# Editing a nanobody against a cyclic nucleotide-binding protein

The target was a cyclic nucleotide-binding protein from the Erythrobacter/Porphyrobacter group.

Target sequence: MPLDEHDRAALSSLETGPVCARDARTDIAREGENPTVIRLLISGWACRYKDLPDGRRQIVGFFLPGDFCDLNIYILSELDHSIGALTAVRFYEIQPHQFHEVIDERPHLLRALLWHEMVSAGIQREWLLSIGQRSPLERLAHLFVELYYRLKAVGLATGLGFDLPITQNHLAEANGLSLVHLNRTLQEMRREELIELSDRQLRIVDLDRLKRVAMFNNNYLHFNR

Starting nanobody and first reference, numbered sequentially: EVQLVESGGGLVEAGGSLRLSCVASGLTVDNHNMAWFRQVPGQEREFVSHIYAANDETYYADSVKGRFTISRDNAKNAMYLQMNELKPDDTAVYYCAAGSFLFFPLRDGGNYPFWGQGTQVTVSS

Computed backbone of the complex, before any changes:
Amino acid sequence: MPLDEHDRAALSSLETGPVCARDARTDIAREGENPTVIRLLISGWACRYKDLPDGRRQIVGFFLPGDFCDLNIYILSELDHSIGALTAVRFYEIQPHQFHEVIDERPHLLRALLWHEMVSAGIQREWLLSIGQRSPLERLAHLFVELYYRLKAVGLATGLGFDLPITQNHLAEANGLSLVHLNRTLQEMRREELIELSDRQLRIVDLDRLKRVAMFNNNYLHFNR
Amino acid sequence: EVQLVESGGGLVEAGGSLRLSCVASGLTVDNHNMAWFRQVPGQEREFVSHIYAANDETYYADSVKGRFTISRDNAKNAMYLQMNELKPDDTAVYYCAAGSFLFFPLRDGGNYPFWGQGTQVTVSS
């Protein structure tokens, strides 16, 4: 949904406050905390995750530059998940009262934020489908196509290539795989010439072929609107 | 309040060089997508170049690639456009713009909420 110049300027005013940095592999916020700020990611990758009591971890979503990490606090008071920095990150910290001042009297902005959250929920549903029904090869293929489209939409893909600055362990935790199984699957993808991956750079060799392997349908991403 | 102030425009012979400056206040150049646009009277604004804050990479319109270089100096909170091998077709008012992380593509001037007042560049034949 298009926003006029006044609505865009109002929303952009949230990006003039303090910037924070966190090192790779540190937490930004922990499950059970009462978060006091909304965070807009400037650079680097972060994630939403949950741990089981025995230490097993599931990454349930990635945050990329331009994502709000914590819109839940706009309405909800306690985190039901943790937010972690996967790489070194920078983000704006936005006070909830500032967010309310910009949003509450501007229904077009509220609808745009709702749109963003609906797309985020759709991505999470697709991850659920993938973990529940796709094979390891199909899951990784699907994730890489999804990341390609998401990164392209924010100008972080060149041709069919993009930075993949996260570890194999992060990929395993996102795909519900052991590290051994993830590594084996990546080796299979390279042998089949589906991807090239070196020096934290991923290139999709043939997008249509990778999409067919993934059984990819882009209807949930909504990028052409 | 955000202000962007351009300087460095002027008259130059074809083949010459100019360096434009944009000094920002109310925002940090390092933390924003920054861009140069240009406009000939009666025409729409044209994308020239931008720096993407998320990866610190620079991007150029095909018409200026290889001749223009965008850069920034975080200590001075400034952005620059070095313009070499200038052509009469480069004659325009050049604008500094600062964008949001929320609006894409960055080549679209409508996605930049903050603009300077512009500086005139005139290239004589």
């Amino acid at each position: 949904m298009p926003l006029d110049e006044h609505d865009r300027a109002a929303l952009s005013s949230l990006e003039t406050g303090p910037v924070c940095a966190r090192d790779a592999r540190t937490d930004i916020a922990r499950e059970g905390e009462n978060p006091t700020v909304i965070r807009l990611l400037i650079s680097g990758w972060a994630c939403r995750y949950k741990d089981l009591p025995d230490g097993r971890r599931q990454i349930v979503g990635f945050f990329l530059p331009g994502d709000f990490c914590d819109l839940n606090i706009y309405i909800l008071s306690e985190l039901d998940h943790s937010i972690g920095a996967l790489t070194a990150v920078r983000f704006y910290e936005i006070q909830p009262h500032q967010f309310h001042e910009v949003i509450d009297e501007r229904p077009h902005l509220l609808r745009a934020l709702l749109w963003h959250e609906m797309v985020s929920a759709g991505i999470q549903r697709e991850w659920l489908l993938s973990i529940g029904q796709r094979s390891p090869l199909e899951r990784l293929a699907h994730l890489f196509v999804e990341l390609y489209y998401r990164l392209k939409a924010v100008g972080l893909a060149t041709g069919l290539g993009f930075d993949l600055p996260i570890t194999q362990n992060h990929l395993a935790e996102a795909n519900g795989l052991s590290l051994v199984h993830l590594n084996r699957t990546l080796q299979e993808m390279r042998r089949e010439e589906l991807i090239e991956l070196s020096d934290r750079q991923l290139r999709i060799v043939d997008l249509d072929r990778l999409k067919r392997v993934a059984m990819f349908n882009n209807n949930y991403l909504h990028f052409n609107r | 309040e955000v202000q962007l102030v351009e300087s460095g425009g002027g008259l130059v012979e074809a083949g010459g060089s100019l360096r434009l400056s944009c000094v920002a206040s109310g925002l940090t150049v390092d933390n924003h997508n920054m861009a140069w646009f240009r406009q000939v009277p009666g025409q729409e604004r044209e994308f020239v170049s931008h720096i993407y804050a998320a990866n610190d990479e620079t991007y150029y319109a095909d018409s200026v690639k290889g001749r223009f270089t965008i850069s920034r100096d975080n200590a001075k909170n400034a952005m620059y456009l070095q313009m070499n091998e200038l052509k009469p077709d480069d004659t325009a008012v050049y604008y500094c713009a600062a964008g949001s992380f929320l609006f894409f593509p960055l080549r679209d001037g409508g996605n930049y909420p903050f603009w300077g007042q512009g500086t005139q560049v005139t290239v004589s034949s």

All structures and outcomes here were computed, and none was measured by experiment.

1. Carrying Asp30→Gln/Tyr52→Thr, the binder was predicted to bind about as well as the reference, which was kept. Gln30 gave up a salt bridge to target Arg90. Thr52 touched target Leu156 but lost the tyrosine's contacts with target Val154 and Gly155. New hydrogen bonds, from binder Asn55 to target Asp163 and binder Glu57 to target Thr158, may have compensated.

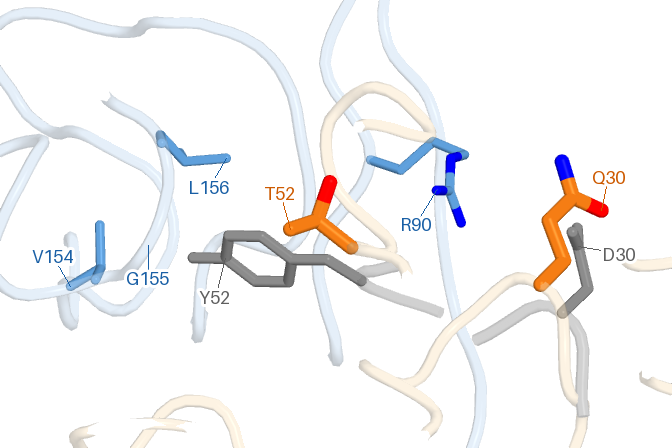
Tyr52→Thr/Asp30→Gln near target Arg90, Val154 and Leu156, with old side chains gray, new ones orange and target residues blue. The close-ups each come from a single predicted structure, whose polar contacts are dashed; a bond that most other predictions lack is treated as absent in the text.

2. Asp30→Asn/Asn31→Lys/Leu102→Arg/Phe103→Val was a large predicted regression and was dropped. No reliable complex could be modelled. Binder Leu102 had rested against target Leu11, Leu40 and Phe68, a hydrophobic patch likely to resist a charge, though any of the edits could have contributed.

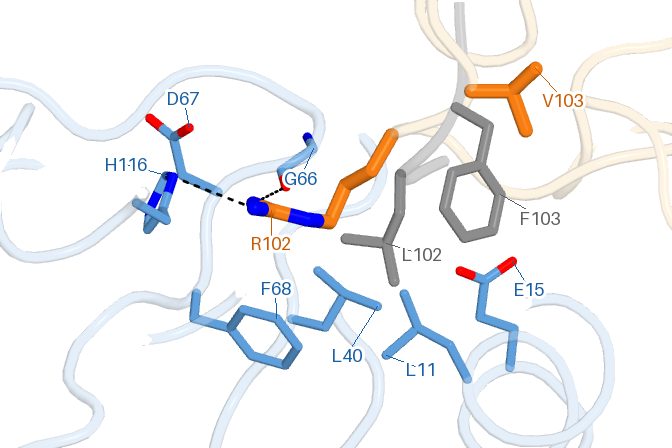
Leu102→Arg/Phe103→Val near target Leu11, Leu40 and Phe68.

3. With Tyr52→Leu/Ser100→Asn, the complex was expected to be far less stable, so the reference stood. The mutant had no dependable placement on the target. Binder Tyr52 had hydrogen-bonded to the backbone of target Val154, and binder Ser100 to target Glu15; the two edits could not be judged separately.

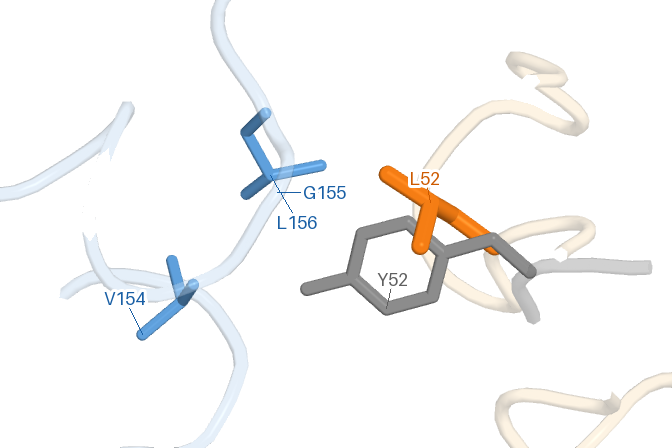
Tyr52→Leu near target Val154, Gly155 and Leu156.

4. Predicted affinity after Asp30→Gln alone stood about level with that of the reference, and the edit was not adopted. The neutral amide only grazed target Arg90, suggesting that the original salt bridge contributed little.

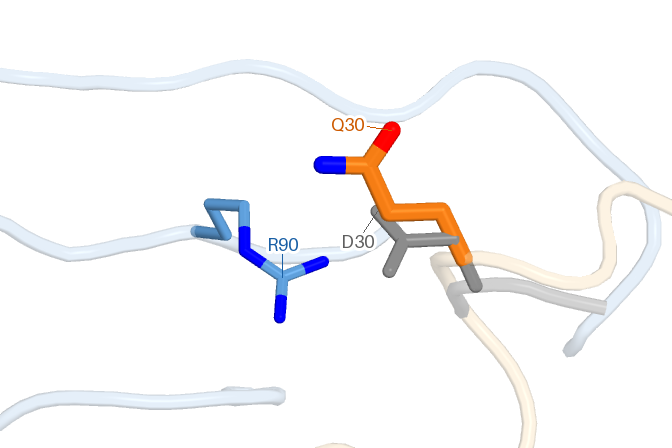
Asp30→Gln beside target Arg90.

5. With Asp30→Gln/Phe101→Ile/Phe104→Tyr, predicted binding improved, and this mutant became the reference. Binder Ile101 kept the backbone hydrogen bond to target Glu15 and the contacts with target Ile42 and Tyr92, while also reaching target Leu40. Binder Tyr104 extended from target Val154 to Gly155, although binder His32 lost its hydrogen bonds to the target. Since Gln30 alone had been neutral, the gain probably came from closer packing at one or both of the other positions.

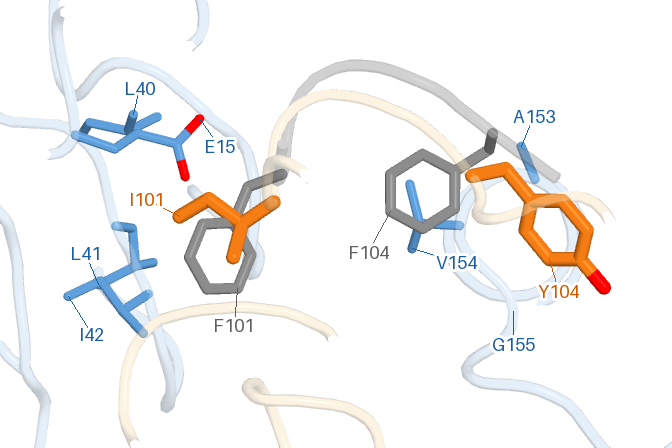
Phe101→Ile/Phe104→Tyr near target Leu40, Ile42, Val154 and Gly155.

6. Tyr52→Thr moved predicted binding upward and was carried forward. In the reference, the tyrosine had touched only target Gly155. The smaller threonine met target Leu156 instead, and binder Glu57 gained a hydrogen bond to target Thr158. This edit had brought no gain in mutant 1, perhaps because the tyrosine it replaced there was better engaged.

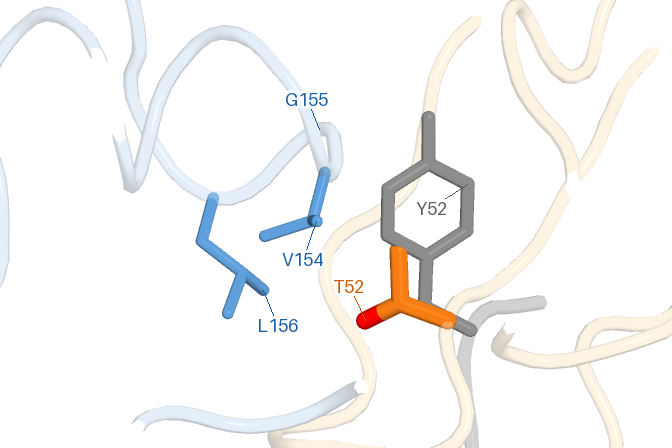
Tyr52→Thr beside target Val154, Gly155 and Leu156.

7. Carrying Asn31→Thr/Ala53→Ser/Leu102→Arg, the binder was predicted to bind far worse, and the reference stayed. No credible complex emerged. Arginine again replaced a leucine in a hydrophobic patch, but binder Asn31, which had hydrogen-bonded to target Arg90 and Tyr92, also changed, leaving the cause open.

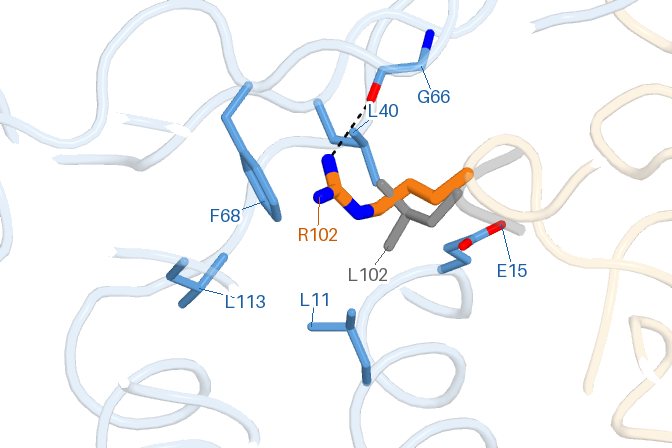
Leu102→Arg near target Leu11, Leu40 and Phe68.

8. Ala53→Ser/Phe103→Asp/Tyr104→Phe was a steep predicted step back and was discarded. The binder could not be placed with confidence. Binder Phe103 had lain against target Arg8 and Leu11, and a short, charged aspartate would plausibly cover that surface poorly, though its effect was not isolated.

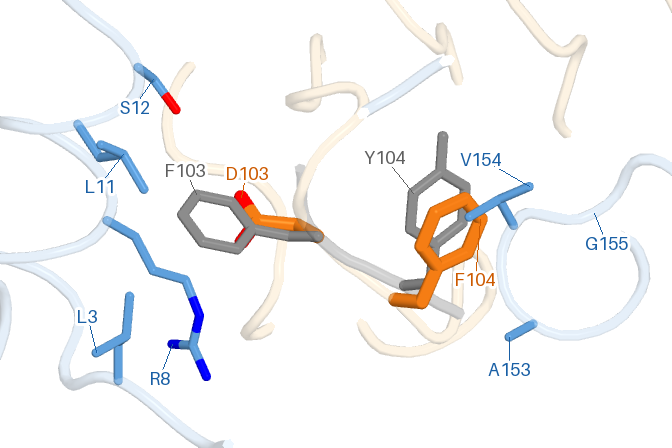
Tyr104→Phe/Phe103→Asp near target Arg8, Leu11, Ala153 and Val154.

9. With Asn111→Gly, the modelled complex was less stable, so asparagine stayed. Its hydrogen bond to target Arg8 disappeared, and binder Ile101 lost contact with target Ile42 and Tyr92. Both lie in the binder's third antigen-binding loop, CDR3, which the flexible glycine may have loosened.

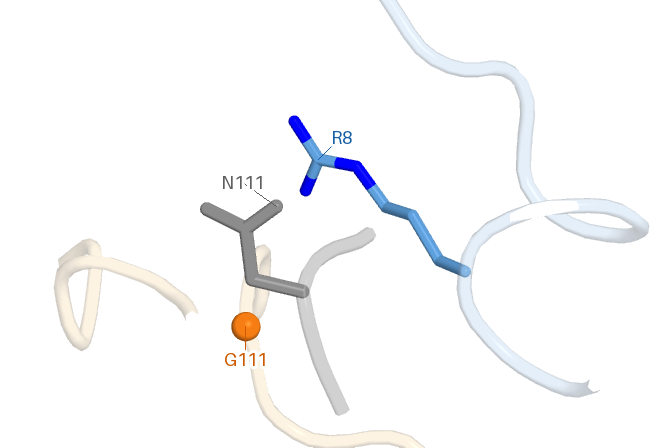
Asn111→Gly beside target Arg8.

10. Predicted affinity after Glu57→Ala/Phe103→Leu rose above that of the reference, and both edits were retained. Binder Ala57 lost the hydrogen bond to target Thr158, while binder Leu103 stayed against target Arg8 but left Leu11. Binder Gln30 gained a backbone hydrogen bond to target Arg90, and binder Asn111 lost its bond to target Arg8. These contacts did not readily explain the gain.

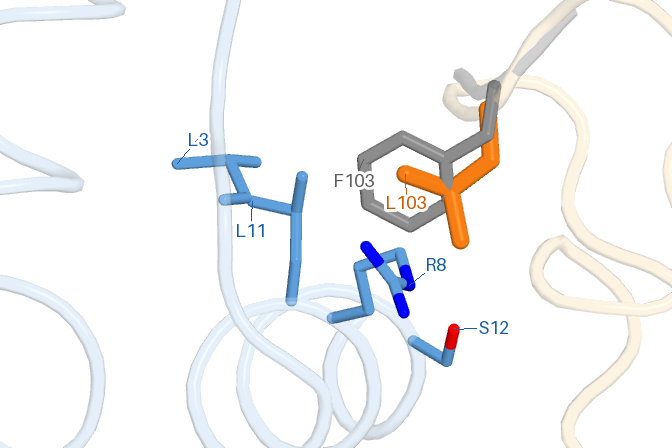
Phe103→Leu near target Arg8 and Leu11.

11. With Asn55→Gly/Leu103→Thr, predicted binding weakened, and the reference held. Binder Gly55 lost the hydrogen bond to target Asp163. Binder Thr103 no longer rested on target Arg8 and only brushed Leu11, suggesting that it was too short or polar, although either edit could have caused the decline.

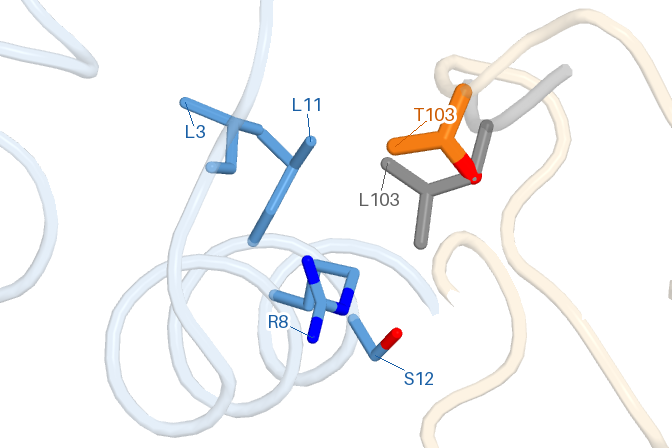
Leu103→Thr near target Arg8 and Leu11.

12. Gln30→Glu/Ser100→Asp/Leu102→Trp/Gly110→Arg sent predicted binding sharply downward and was set aside. Without a trustworthy complex, the reasons remained guesses. Binder Asp100 might repel target Glu15, binder Arg110 might repel target Arg8, and tryptophan might overfill the space that held Leu102.

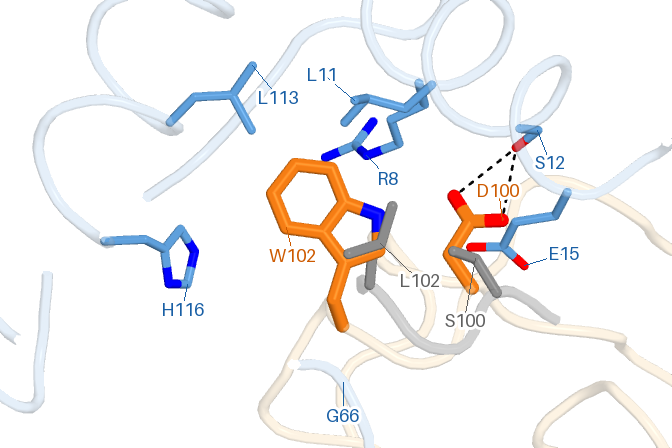
Leu102→Trp/Ser100→Asp near target Arg8, Leu11 and Glu15.

13. Carrying Asn111→Ile, the binder was expected to bind far worse, and the edit was rejected. Isoleucine made contact with target Arg8, but neighbouring binder Gly110 lost its backbone hydrogen bond to that residue. Taken with mutant 9, this suggested that asparagine helped shape the loop, even when it scarcely touched the target.

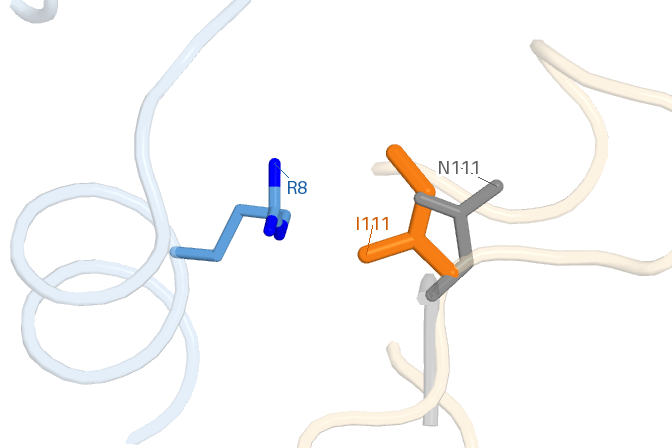
Asn111→Ile beside target Arg8.

14. Gln30→Leu/Leu103→Phe/Tyr104→Gly/Gly110→Ala was a predicted regression and was not kept. Binder Phe103 spread across target Leu3, Arg8 and Leu11, but binder Gly104 had no side chain to cover target Val154. Backbone hydrogen bonds from binder position 30 to target Arg90 and position 110 to target Arg8 also vanished. Together, these losses may have outweighed the added packing.

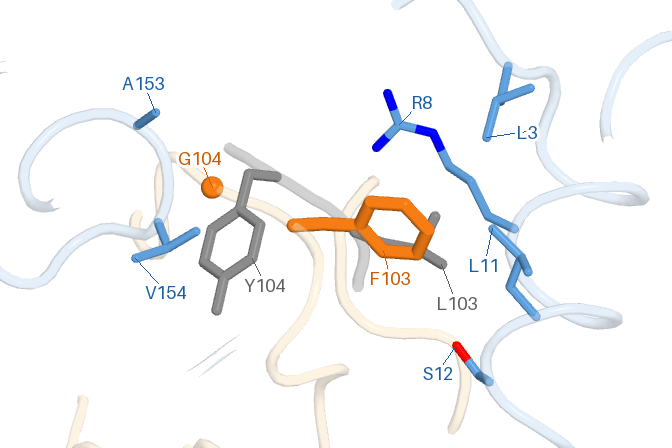
Leu103→Phe/Tyr104→Gly near target Leu3, Arg8, Leu11 and Val154.

15. With Ser100→Asp alone, the complex was predicted to be much less stable, so serine remained. No convincing binding arrangement was found. Serine could donate a hydrogen bond to target Glu15, whereas aspartate would bring more bulk and a like charge. A need for a small hydroxyl would also fit mutants 3 and 12.

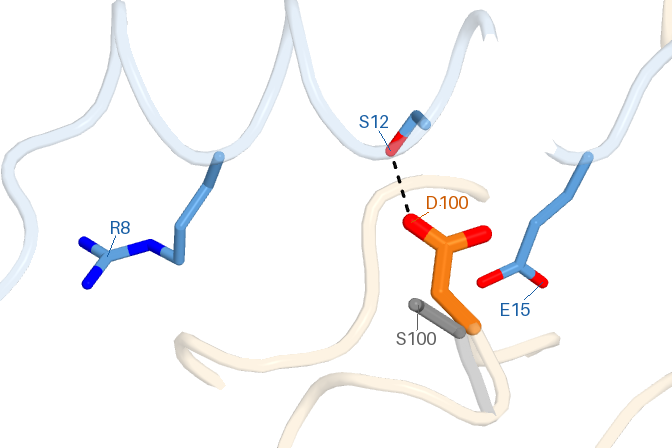
Ser100→Asp near target Arg8, Ser12 and Glu15.

16. Predicted affinity after Asn55→Gly/Arg107→Asp/Gly110→Glu/Tyr112→Phe exceeded that of the reference, and all four edits were adopted. Binder Glu110 kept the backbone hydrogen bond to target Arg8, while binder positions 55, 107 and 112 made no lasting target contact. Binder Thr52, Ala54 and Ala57 gained contacts with target Gly155, Ser43 and Leu156, respectively, as in mutant 11, which shared Gly55. Added negative charge may have suited target Arg8, but no salt bridge appeared and no edit was isolated.

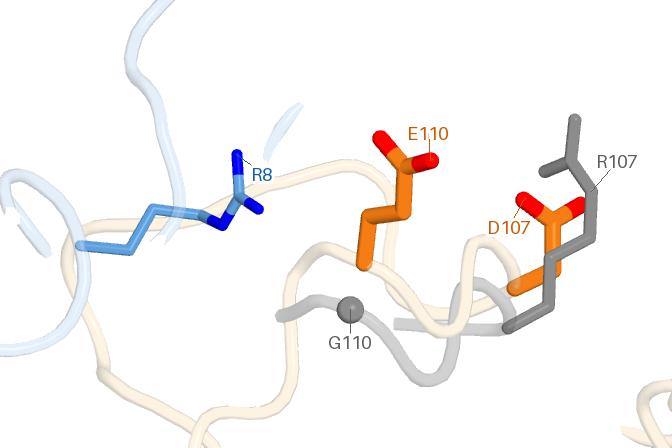
Gly110→Glu/Arg107→Asp with target Arg8.

17. With Ile101→Leu/Tyr104→Ser/Pro113→Gln, predicted binding weakened greatly, and the reference was unchanged. Binder Leu101 preserved the isoleucine's contacts, binder Ser104 hydrogen-bonded to the backbone of target Ala153, and binder Gln113 bonded to target Ser12. These contacts did not explain so large a fall, though losing the ring against target Val154 or the rigidity of proline may have mattered.

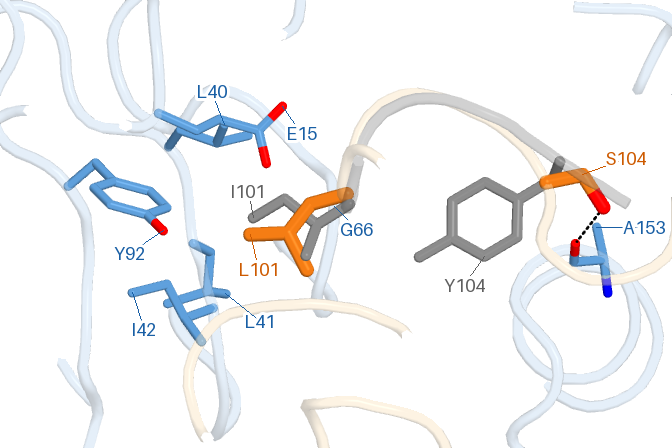
Ile101→Leu/Tyr104→Ser near target Leu40, Ile42, Tyr92 and Ala153.

The best design overall was mutant 16, which combined its own edits with those of mutants 5, 6 and 10. It was predicted to bind far better than the starting nanobody, through a confidently modelled interface.

Final sequence: EVQLVESGGGLVEAGGSLRLSCVASGLTVQNHNMAWFRQVPGQEREFVSHITAAGDATYYADSVKGRFTISRDNAKNAMYLQMNELKPDDTAVYYCAAGSILLYPLDDGENFPFWGQGTQVTVSS

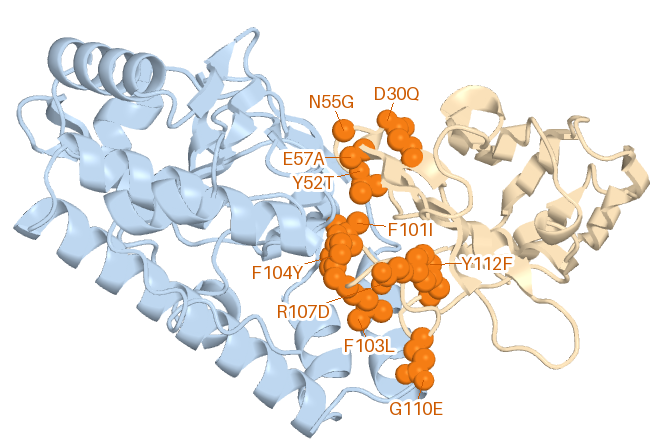
The final complex, with the target pale blue, the binder pale orange and side chains that differ from the start as orange spheres.

Against this target, the predictions favored an interface carried by binder positions 100 to 104. They preferred serine at 100, facing target Glu15, followed by aliphatic side chains: Ile101 against target Leu40, Ile42 and Tyr92, Leu102 against target Leu11, Leu40 and Phe68, and Leu103 along target Arg8. An aromatic ring at 104 covered target Val154. Around this core, the favored designs kept binder Asn31 bonded to target Arg90 and Tyr92, small residues at 52, 54 and 57 against target Leu156, and a backbone hydrogen bond from position 110 to target Arg8. Position 30 did not need a charge.

The clearest things the predictions disfavored were aspartate at 100 and glycine or isoleucine in place of Asn111, each tested alone. Arginine or tryptophan at 102, and small or polar residues at 103 and 104, appeared only in combined mutants that fared worse, so they call for more tentative caution.